# Side chain replacements in a minibinder against a PTS EIIA type-4 domain-containing protein

The target is a PTS EIIA type-4 domain-containing protein from Lactobacillaceae.

Target sequence: MVKIIISGHGEISTGIMSAVKMIFGENEDVVAVPFTKGEGLEDIKKHYGEVLKKYPAGSQFLFLVDLFGGSPYNAAIQLAYGNKNIDIVTGVNLPMVLEALGMAQVSSLDEIIEHLKETNLESFKVFSEQTKKLAGKEDNEEDDLL

Starting binder sequence: SRIARVVARLLRRAGRPLKSVREFTEEDLRPIYRQDRAAVRDFFAALAEVNPKFQPIAALFRLAGNNARRIRHVFRLGVKLIDKLA

Predicted starting complex, target first:
């Protein structure tokens, strides 16, 4: 089972968590760890450590953070480096978190991360392009068992 | 109970013997998914009412709308969760 840690500058993580609660209700597989004004790298690293301590040794964690190279990311690196049970994805958004939570109970870190690449591609939509796509819907419908 | 009625309905539609909710498996769901995806969505919605671990699955079915690729993906997640909790 994978635990999801949402982090980022300001209220990005808490704001996304608010939306998760609206859609999924309370969920024990996800926690928000904000990086707030007046904090440095060591503060958020300490907060990450407090979260990780709540779970058994060998638990898997997926960090979903806002910015590549930011303090939430750099703190998570210090935990993930050399540890196959921890990985980090940047550019967090609501679709990414929802999908990761749907997979968290039944999928590995690698399976979730690979699927999130597809989620990002599919979640970015432009209205004007959707009207053109409706005209050609049959070409893009799919290849599944149905 | 709602879940028991949903299971009985699904088994009748698939032409399968009646089972308890605990005995219901992936083998029961896969034929039904091919025939009636809405019934599968209703099954997971009912399951989420009695087992909160299925709430993410039920919610993802609602968000999938009529997108067949997403419905298939969520169905597979739901089946994996049934097998894990069995």

All structures and outcomes here are computational predictions that have not been tested by experiment.

## 1. L60F and L77P

Do L60F and L77P reduce the binder's predicted affinity for the target?

Yes, they reduce it greatly. In the starting design, binder Leu60 in helix 4 rests on target Phe24, and binder Leu77 in helix 5 on target Met103. The mutant cannot be placed reliably on the target. Proline probably distorts helix 5, and phenylalanine may be too bulky, though either could be responsible. The starting design remains the current lead.

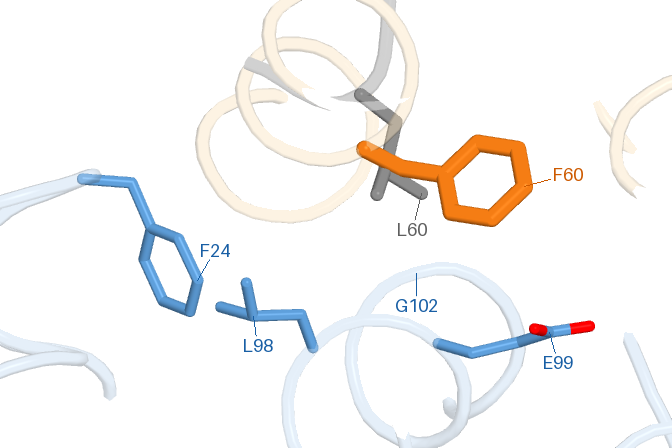
L60F, with the old side chain in gray, the new one in orange, and target Phe24, Leu98, Glu99 and Gly102 in blue. In every panel, a dashed line is a polar contact in that particular model; the text follows the consensus of the predictions, so the two can differ.

## 2. R2E and H73P

Do R2E and H73P strengthen the binder's modelled hold on the target?

No, predicted binding gets weaker. Binder Arg2 in helix 1 has no lasting target contact, but His73 in helix 5 hydrogen bonds to target Glu99 and His115 and lies against Met103. Proline cannot supply those bonds and tends to break helices, which may explain why the mutant's placement is uncertain. Neither replacement is kept.

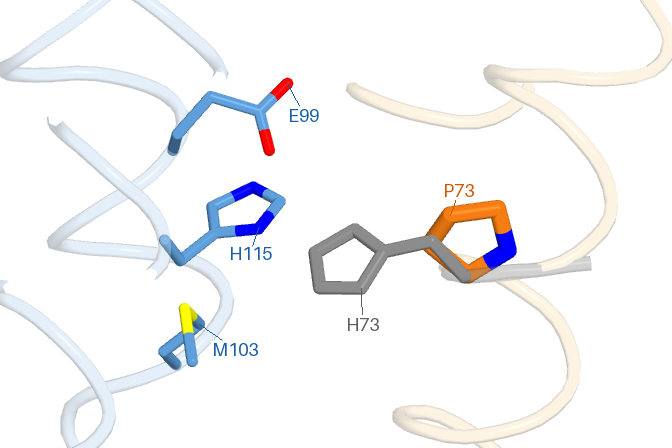
H73P beside target Glu99, Met103 and His115.

## 3. L81V and K84H

Suppose L81V and K84H are introduced. What happens to predicted binding?

It decreases. Near the end of helix 5, binder Leu81 sits against target Gln105 and Val106, while binder Lys84 hydrogen bonds to the backbone of that glutamine. The mutant has no dependable binding position, perhaps because the shorter side chains cannot reach this target loop. Both replacements are dropped.

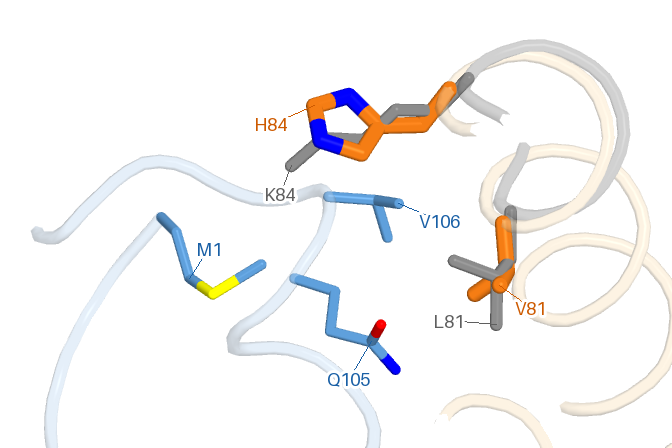
L81V and K84H with target Met1, Gln105 and Val106.

## 4. Y33V and R72F

Do Y33V and R72F lower the computed affinity?

No, they leave it about where it is. Binder Tyr33 in helix 2 touches target Leu146, and binder Arg72 in helix 5 touches target Asp144. Neither new side chain keeps a steady contact, suggesting that these contacts with the target's C-terminal tail contribute little here. The current lead is unchanged.

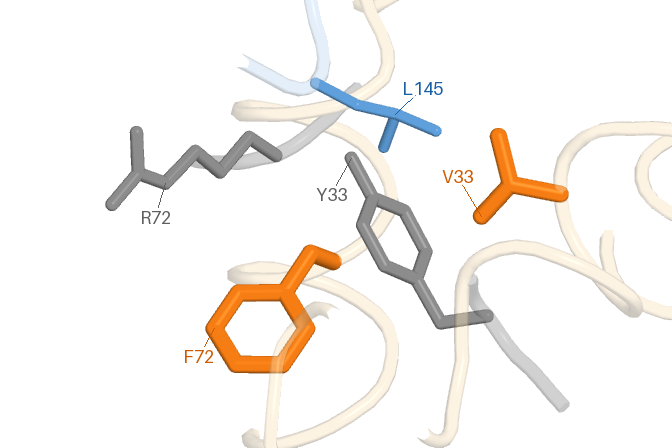
Y33V and R72F near target Leu145, with the earlier binder superimposed on the mutant.

## 5. A59G

Is A59G expected to strengthen binding?

Yes, predicted binding gets stronger. Binder Ala59 in helix 4 presses on target Phe24, whereas glycine only grazes target Ile23 and Phe24. Glycine usually costs helix stability, but removing the methyl group may let the helix settle more comfortably against this hydrophobic patch. This mutant becomes the current lead.

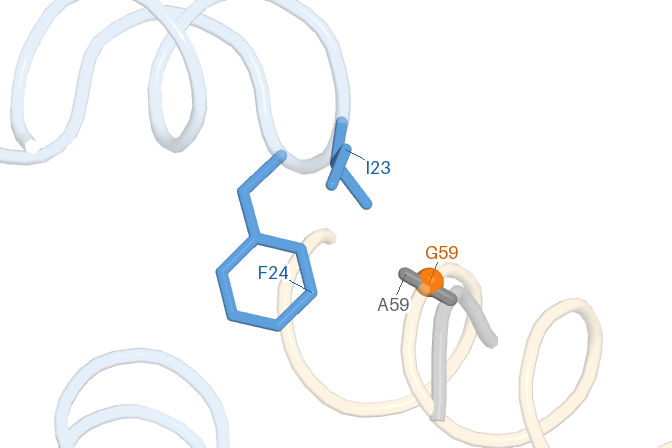
A59G next to target Ile23 and Phe24.

## 6. K53Y, L81D and K84F

What happens to modelled binding with K53Y, L81D and K84F?

It falls sharply. Binder Lys53 in helix 4 and Lys84 both hydrogen bond with target Gln105, and binder Leu81 covers target Gln105 and Val106. No convincing complex emerges for the mutant. Aspartate puts a charge in a leucine's packing site, and phenylalanine lacks lysine's hydrogen bond donor, so the hold on this loop plausibly suffers. None of the replacements is kept.

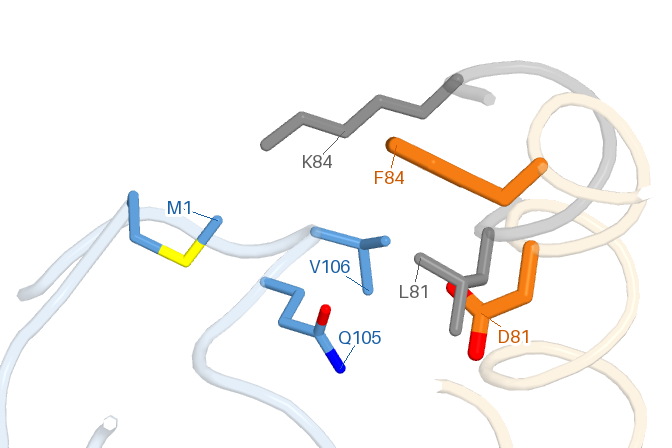
L81D and K84F, overlaid on the earlier design's pose, with target Met1, Gln105 and Val106.

## 7. G59D

Does G59D reduce the predicted affinity?

Yes, by a large margin. Binder Gly59 lies close to target Ile23 and Phe24, and with aspartate there the binder has no well-defined placement. Glycine also outperforms alanine, so space is probably tight, and a carboxylate would be poorly hydrated against these nonpolar residues. Gly59 stays.

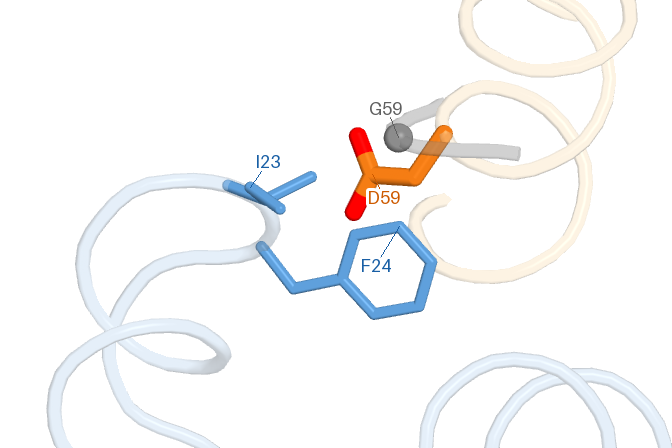
G59D beside target Ile23 and Phe24.

## 8. L77F and L81Y

Do L77F and L81Y tighten the binder's predicted grip?

No, modelled binding gets much weaker. The binder adopts a different pose: its residue 77 leaves target Met103 for Pro95, Leu98 and Glu99, while its residue 81 leaves target Gln105 and Val106 to hydrogen bond with Glu99. The rings may not fit where the leucines sit, and new contacts need not mean a better interface. The current lead stands.

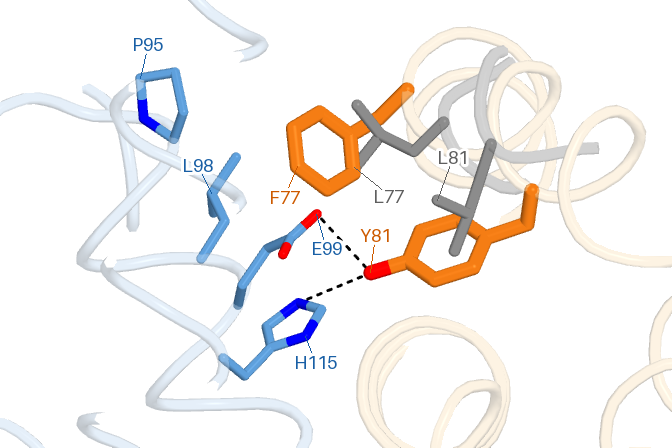
L77F and L81Y with target Pro95, Leu98, Glu99 and His115, the earlier binder superimposed on the mutant.

## 9. P56S and R69K

If P56S and R69K are introduced, how does predicted binding respond?

It increases. In binder helix 4, Ser56 touches target Phe24 as proline does, and in helix 5, Lys69 preserves arginine's salt bridge to target Glu118. Elsewhere, binder Arg34 gains a contact with target Leu146. Such similar contacts do not clearly explain the gain or assign it to either replacement. Both enter the current lead.

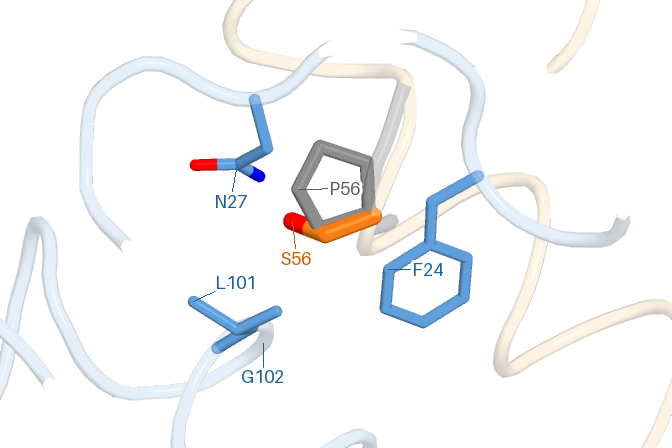
P56S among target Phe24, Asn27, Leu101 and Gly102.

## 10. L63I, R70L and L77Y

Do L63I, R70L and L77Y reduce the modelled affinity?

Yes, severely. In the current lead, binder Leu63 in helix 4 brushes target Ile23 and Leu98, binder Arg70 in helix 5 pairs with target Glu99, and binder Leu77 meets target Met103. The mutant's position cannot be trusted. Losing the charge at 70 or crowding position 77 with a ring could each contribute. All are discarded.

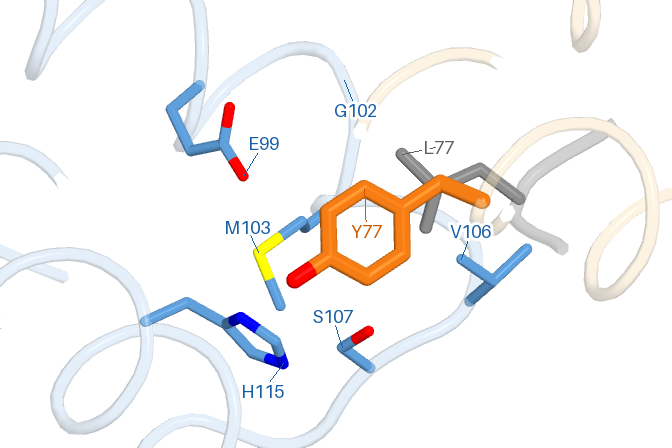
L77Y with target Glu99, Gly102, Met103, Val106, Ser107 and His115.

## 11. H73Y, L77H and K84H

Do H73Y, L77H and K84H strengthen the computed hold on the target?

No, predicted binding is far weaker. The binder sits differently, with its residue 73 moving from target Glu99, Met103 and His115 to Ile23, Leu98 and Leu146. Binder His77 hydrogen bonds to target Glu99 instead of covering Met103, and binder His84 has no steady partner. Helix 5 seems to lose its match to the original surface, and the mutant is set aside.

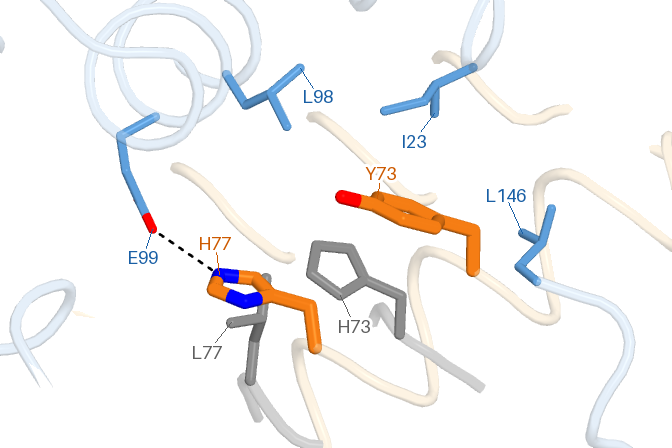
H73Y and L77H with target Ile23, Leu98, Glu99 and Leu146, the earlier binder overlaid on the mutant.

## 12. Y33Q and K84E

What do Y33Q and K84E do to predicted binding?

It decreases steeply. Binder residue 33 loses target Leu146, and binder Glu84 leans on target Val106 without lysine's hydrogen bond to the Gln105 backbone. New contacts from binder Leu63 to target Ile23 and from binder Lys80 to the target's Val106 backbone do not compensate. Since mutant 4 tolerates losing Tyr33, K84E is the likelier cause: a carboxylate cannot donate to a backbone carbonyl. Neither replacement is retained.

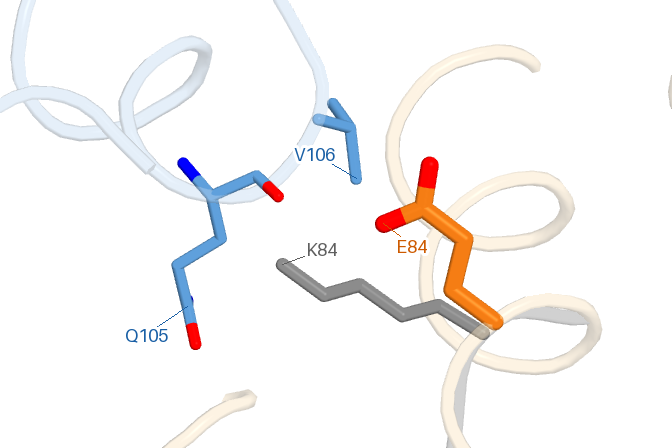
K84E beside target Gln105 and Val106.

## 13. S56P and A68K

Are S56P and A68K predicted to reduce affinity?

Yes, computed affinity drops. Binder Pro56 still meets target Phe24, and binder Lys68 in helix 5 reaches target Glu141, where alanine has no steady contact. Binder Leu63 gains target Ile23, but binder Arg34 and His73 lose their packing against target Leu146 and Met103, respectively. Those losses may outweigh the gains, though neither replacement can be singled out. The current lead is kept.

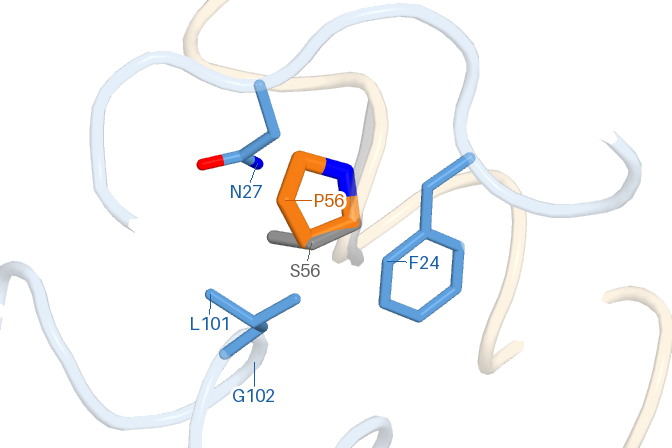
S56P with target Phe24, Asn27, Leu101 and Gly102.

## 14. S56Q and I57L

Do S56Q and I57L strengthen modelled binding?

No, it becomes much weaker. Binder Gln56 keeps target Phe24, adds Leu101 and hydrogen bonds to Asn27, while binder Leu57, like isoleucine, only skims target Gly102. Binder Arg70 loses its salt bridge to target Glu99. The contacts do not readily explain so large a fall, although the altered shapes might shift helix 4. Both replacements are left behind.

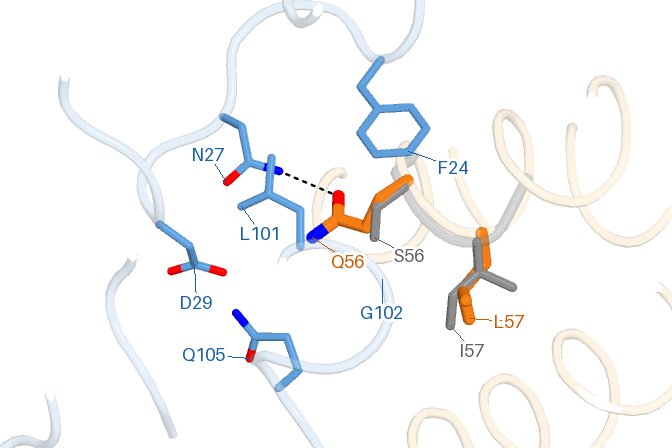
S56Q and I57L near target Phe24, Asn27, Leu101 and Gly102.

## 15. L60E and L77V

Suppose the binder receives L60E and L77V. What happens to computed binding?

It decreases greatly. Binder Leu60 nestles against target Phe24 and Leu98, and binder Leu77 against target Met103, but the mutant finds no reliable position. Glutamate would bury a charge in a hydrophobic patch, and valine is shorter and less suited to a helix, so both are plausible causes. The leucines stay.

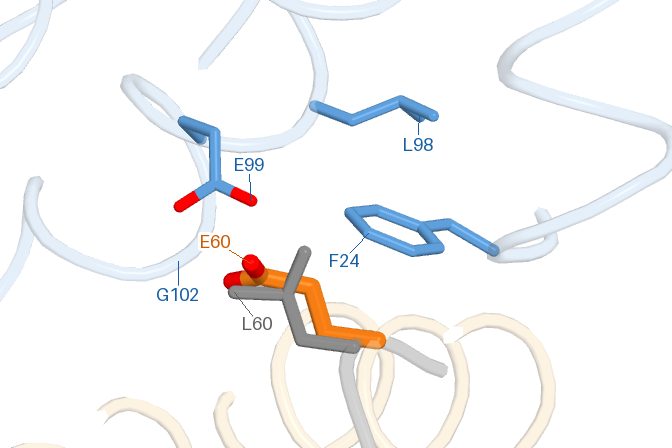
L60E facing target Phe24, Leu98, Glu99 and Gly102.

## 16. A46S, Q55R and A68K

Do A46S, Q55R and A68K reduce the expected affinity?

No, they raise it. Binder residue 46 in helix 3 has no steady target contact either way, and residue 55 in helix 4 stays in glancing contact with target Phe24 and Glu26. Binder Lys68 now lies against target Asp143 and Leu146. Binder Ser56 gains packing and a backbone hydrogen bond with target Leu101, and binder Leu63 meets target Ile23, while binder Arg70 and His73 lose their bonds to target Glu99.

Added positive charge may suit the nearby acidic residues, but A68K also appears in mutant 13, so it does not guarantee a gain. All three replacements join the current lead.

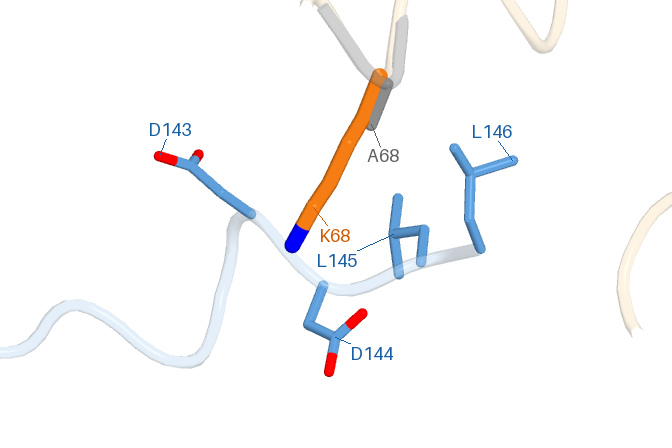
A68K alongside target Asp143, Asp144, Leu145 and Leu146.

## 17. L63A and L77A

Do L63A and L77A improve the binder's predicted hold?

No, it weakens drastically. Binder Leu63 rests on target Ile23, and binder Leu77 on target Gly102 and Met103. With alanines, the arrangement of the complex is uncertain. Alanine favors helices, so lost hydrophobic packing is a likelier explanation than a broken helix. The current lead is unchanged.

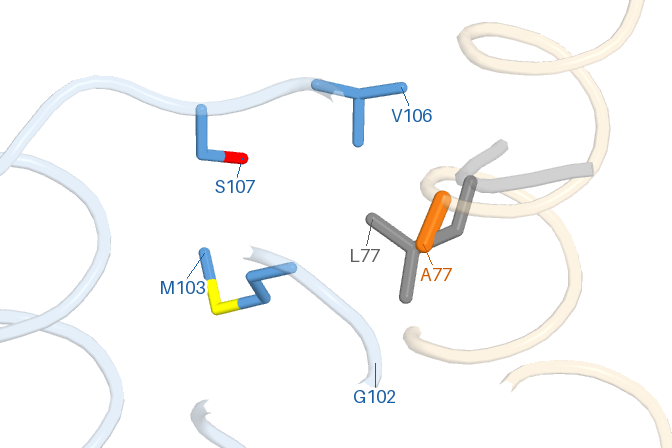
L77A near target Gly102, Met103, Val106 and Ser107.

## 18. R5E and S56P

What happens to predicted binding when R5E and S56P are introduced?

It increases. Binder residue 5 in helix 1 makes no lasting target contact before or after. Binder Pro56 stays against target Phe24 and Leu101 but lacks serine's hydrogen bond, and binder Leu63 eases away from target Ile23. These contacts do not explain the gain, and mutants 9 and 13 suggest no fixed preference between proline and serine. Both replacements pass into the current lead.

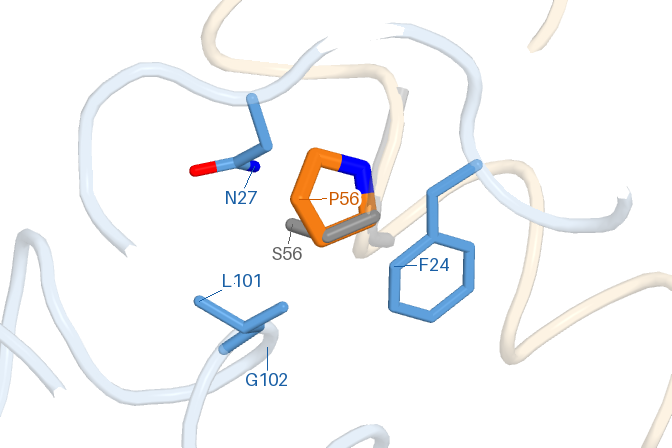
S56P among target Phe24, Asn27, Leu101 and Gly102.

## 19. P56F, L60K and L63Y

Do P56F, L60K and L63Y lower the modelled affinity?

Yes, they lower it greatly. Binder Pro56 contacts target Phe24 and Leu101, binder Leu60 contacts target Phe24, Leu98 and Glu99, and binder Leu63 grazes target Ile23 and Leu98. The mutant has no credible placement. Two rings and a charge probably overload this closely fitting, largely nonpolar face, and none is adopted.

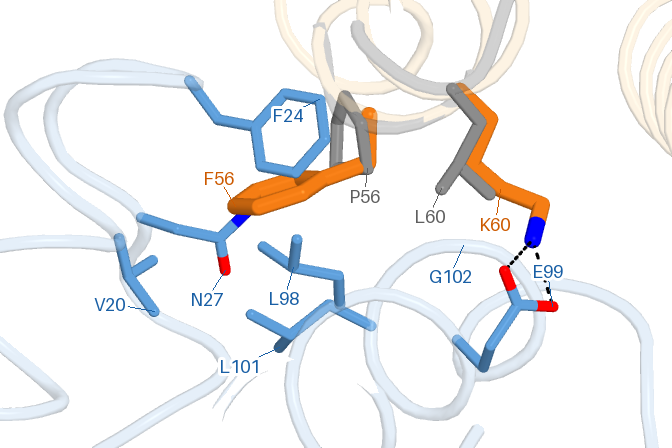
P56F and L60K with target Val20, Phe24, Leu98, Glu99 and Leu101.

## What the predictions favor for this target

The best design overall is mutant 18, which carries R5E, A46S, Q55R, A59G, A68K and R69K relative to the start. It is predicted to bind far better than the starting design, with a confidently modelled interface.

Final binder sequence: SRIAEVVARLLRRAGRPLKSVREFTEEDLRPIYRQDRAAVRDFFASLAEVNPKFRPIAGLFRLAGNNKKRIRHVFRLGVKLIDKLA

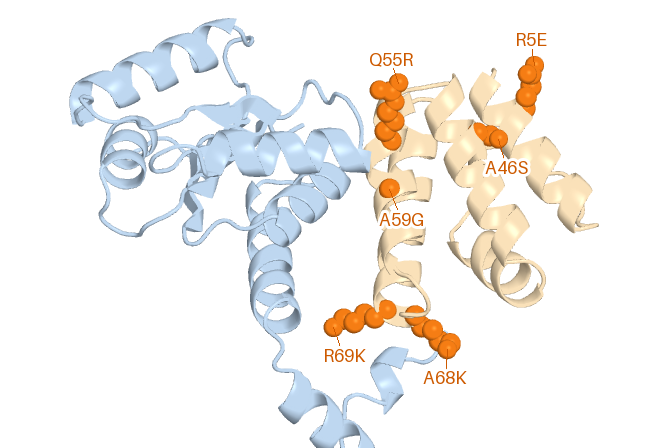
The final complex, with the target in pale blue, the binder in pale orange and side chains that differ from the start as orange spheres.

The predictions favor an interface carried by binder helices 4 and 5. Helix 4 covers the hydrophobic patch of target Ile23, Phe24, Leu98 and Leu101. It does best with leucine at 60, glycine at 59 and a compact proline or serine at 56, while its Arg62 hydrogen bonds to the backbone of target Ile23. Only A59G improves predicted binding as a lone replacement.

On helix 5, the favored pattern is binder His73 against target Met103 and His115, binder Leu77 against target Gly102 and Met103, and binder Leu81 against target Gln105 and Val106. Binder Lys84 supplies hydrogen bonding to target Gln105, and a positive charge at binder position 69 pairs with target Glu118 and Glu122. Contacts with the target's tail appear more negotiable.

The predictions argue against aspartate at binder position 59. They also disfavor mutants with proline in helix 5, a charge or ring at 60 or 81, or any tested substitute for Leu77 or Lys84, although those replacements always come with others and their individual costs remain inferred.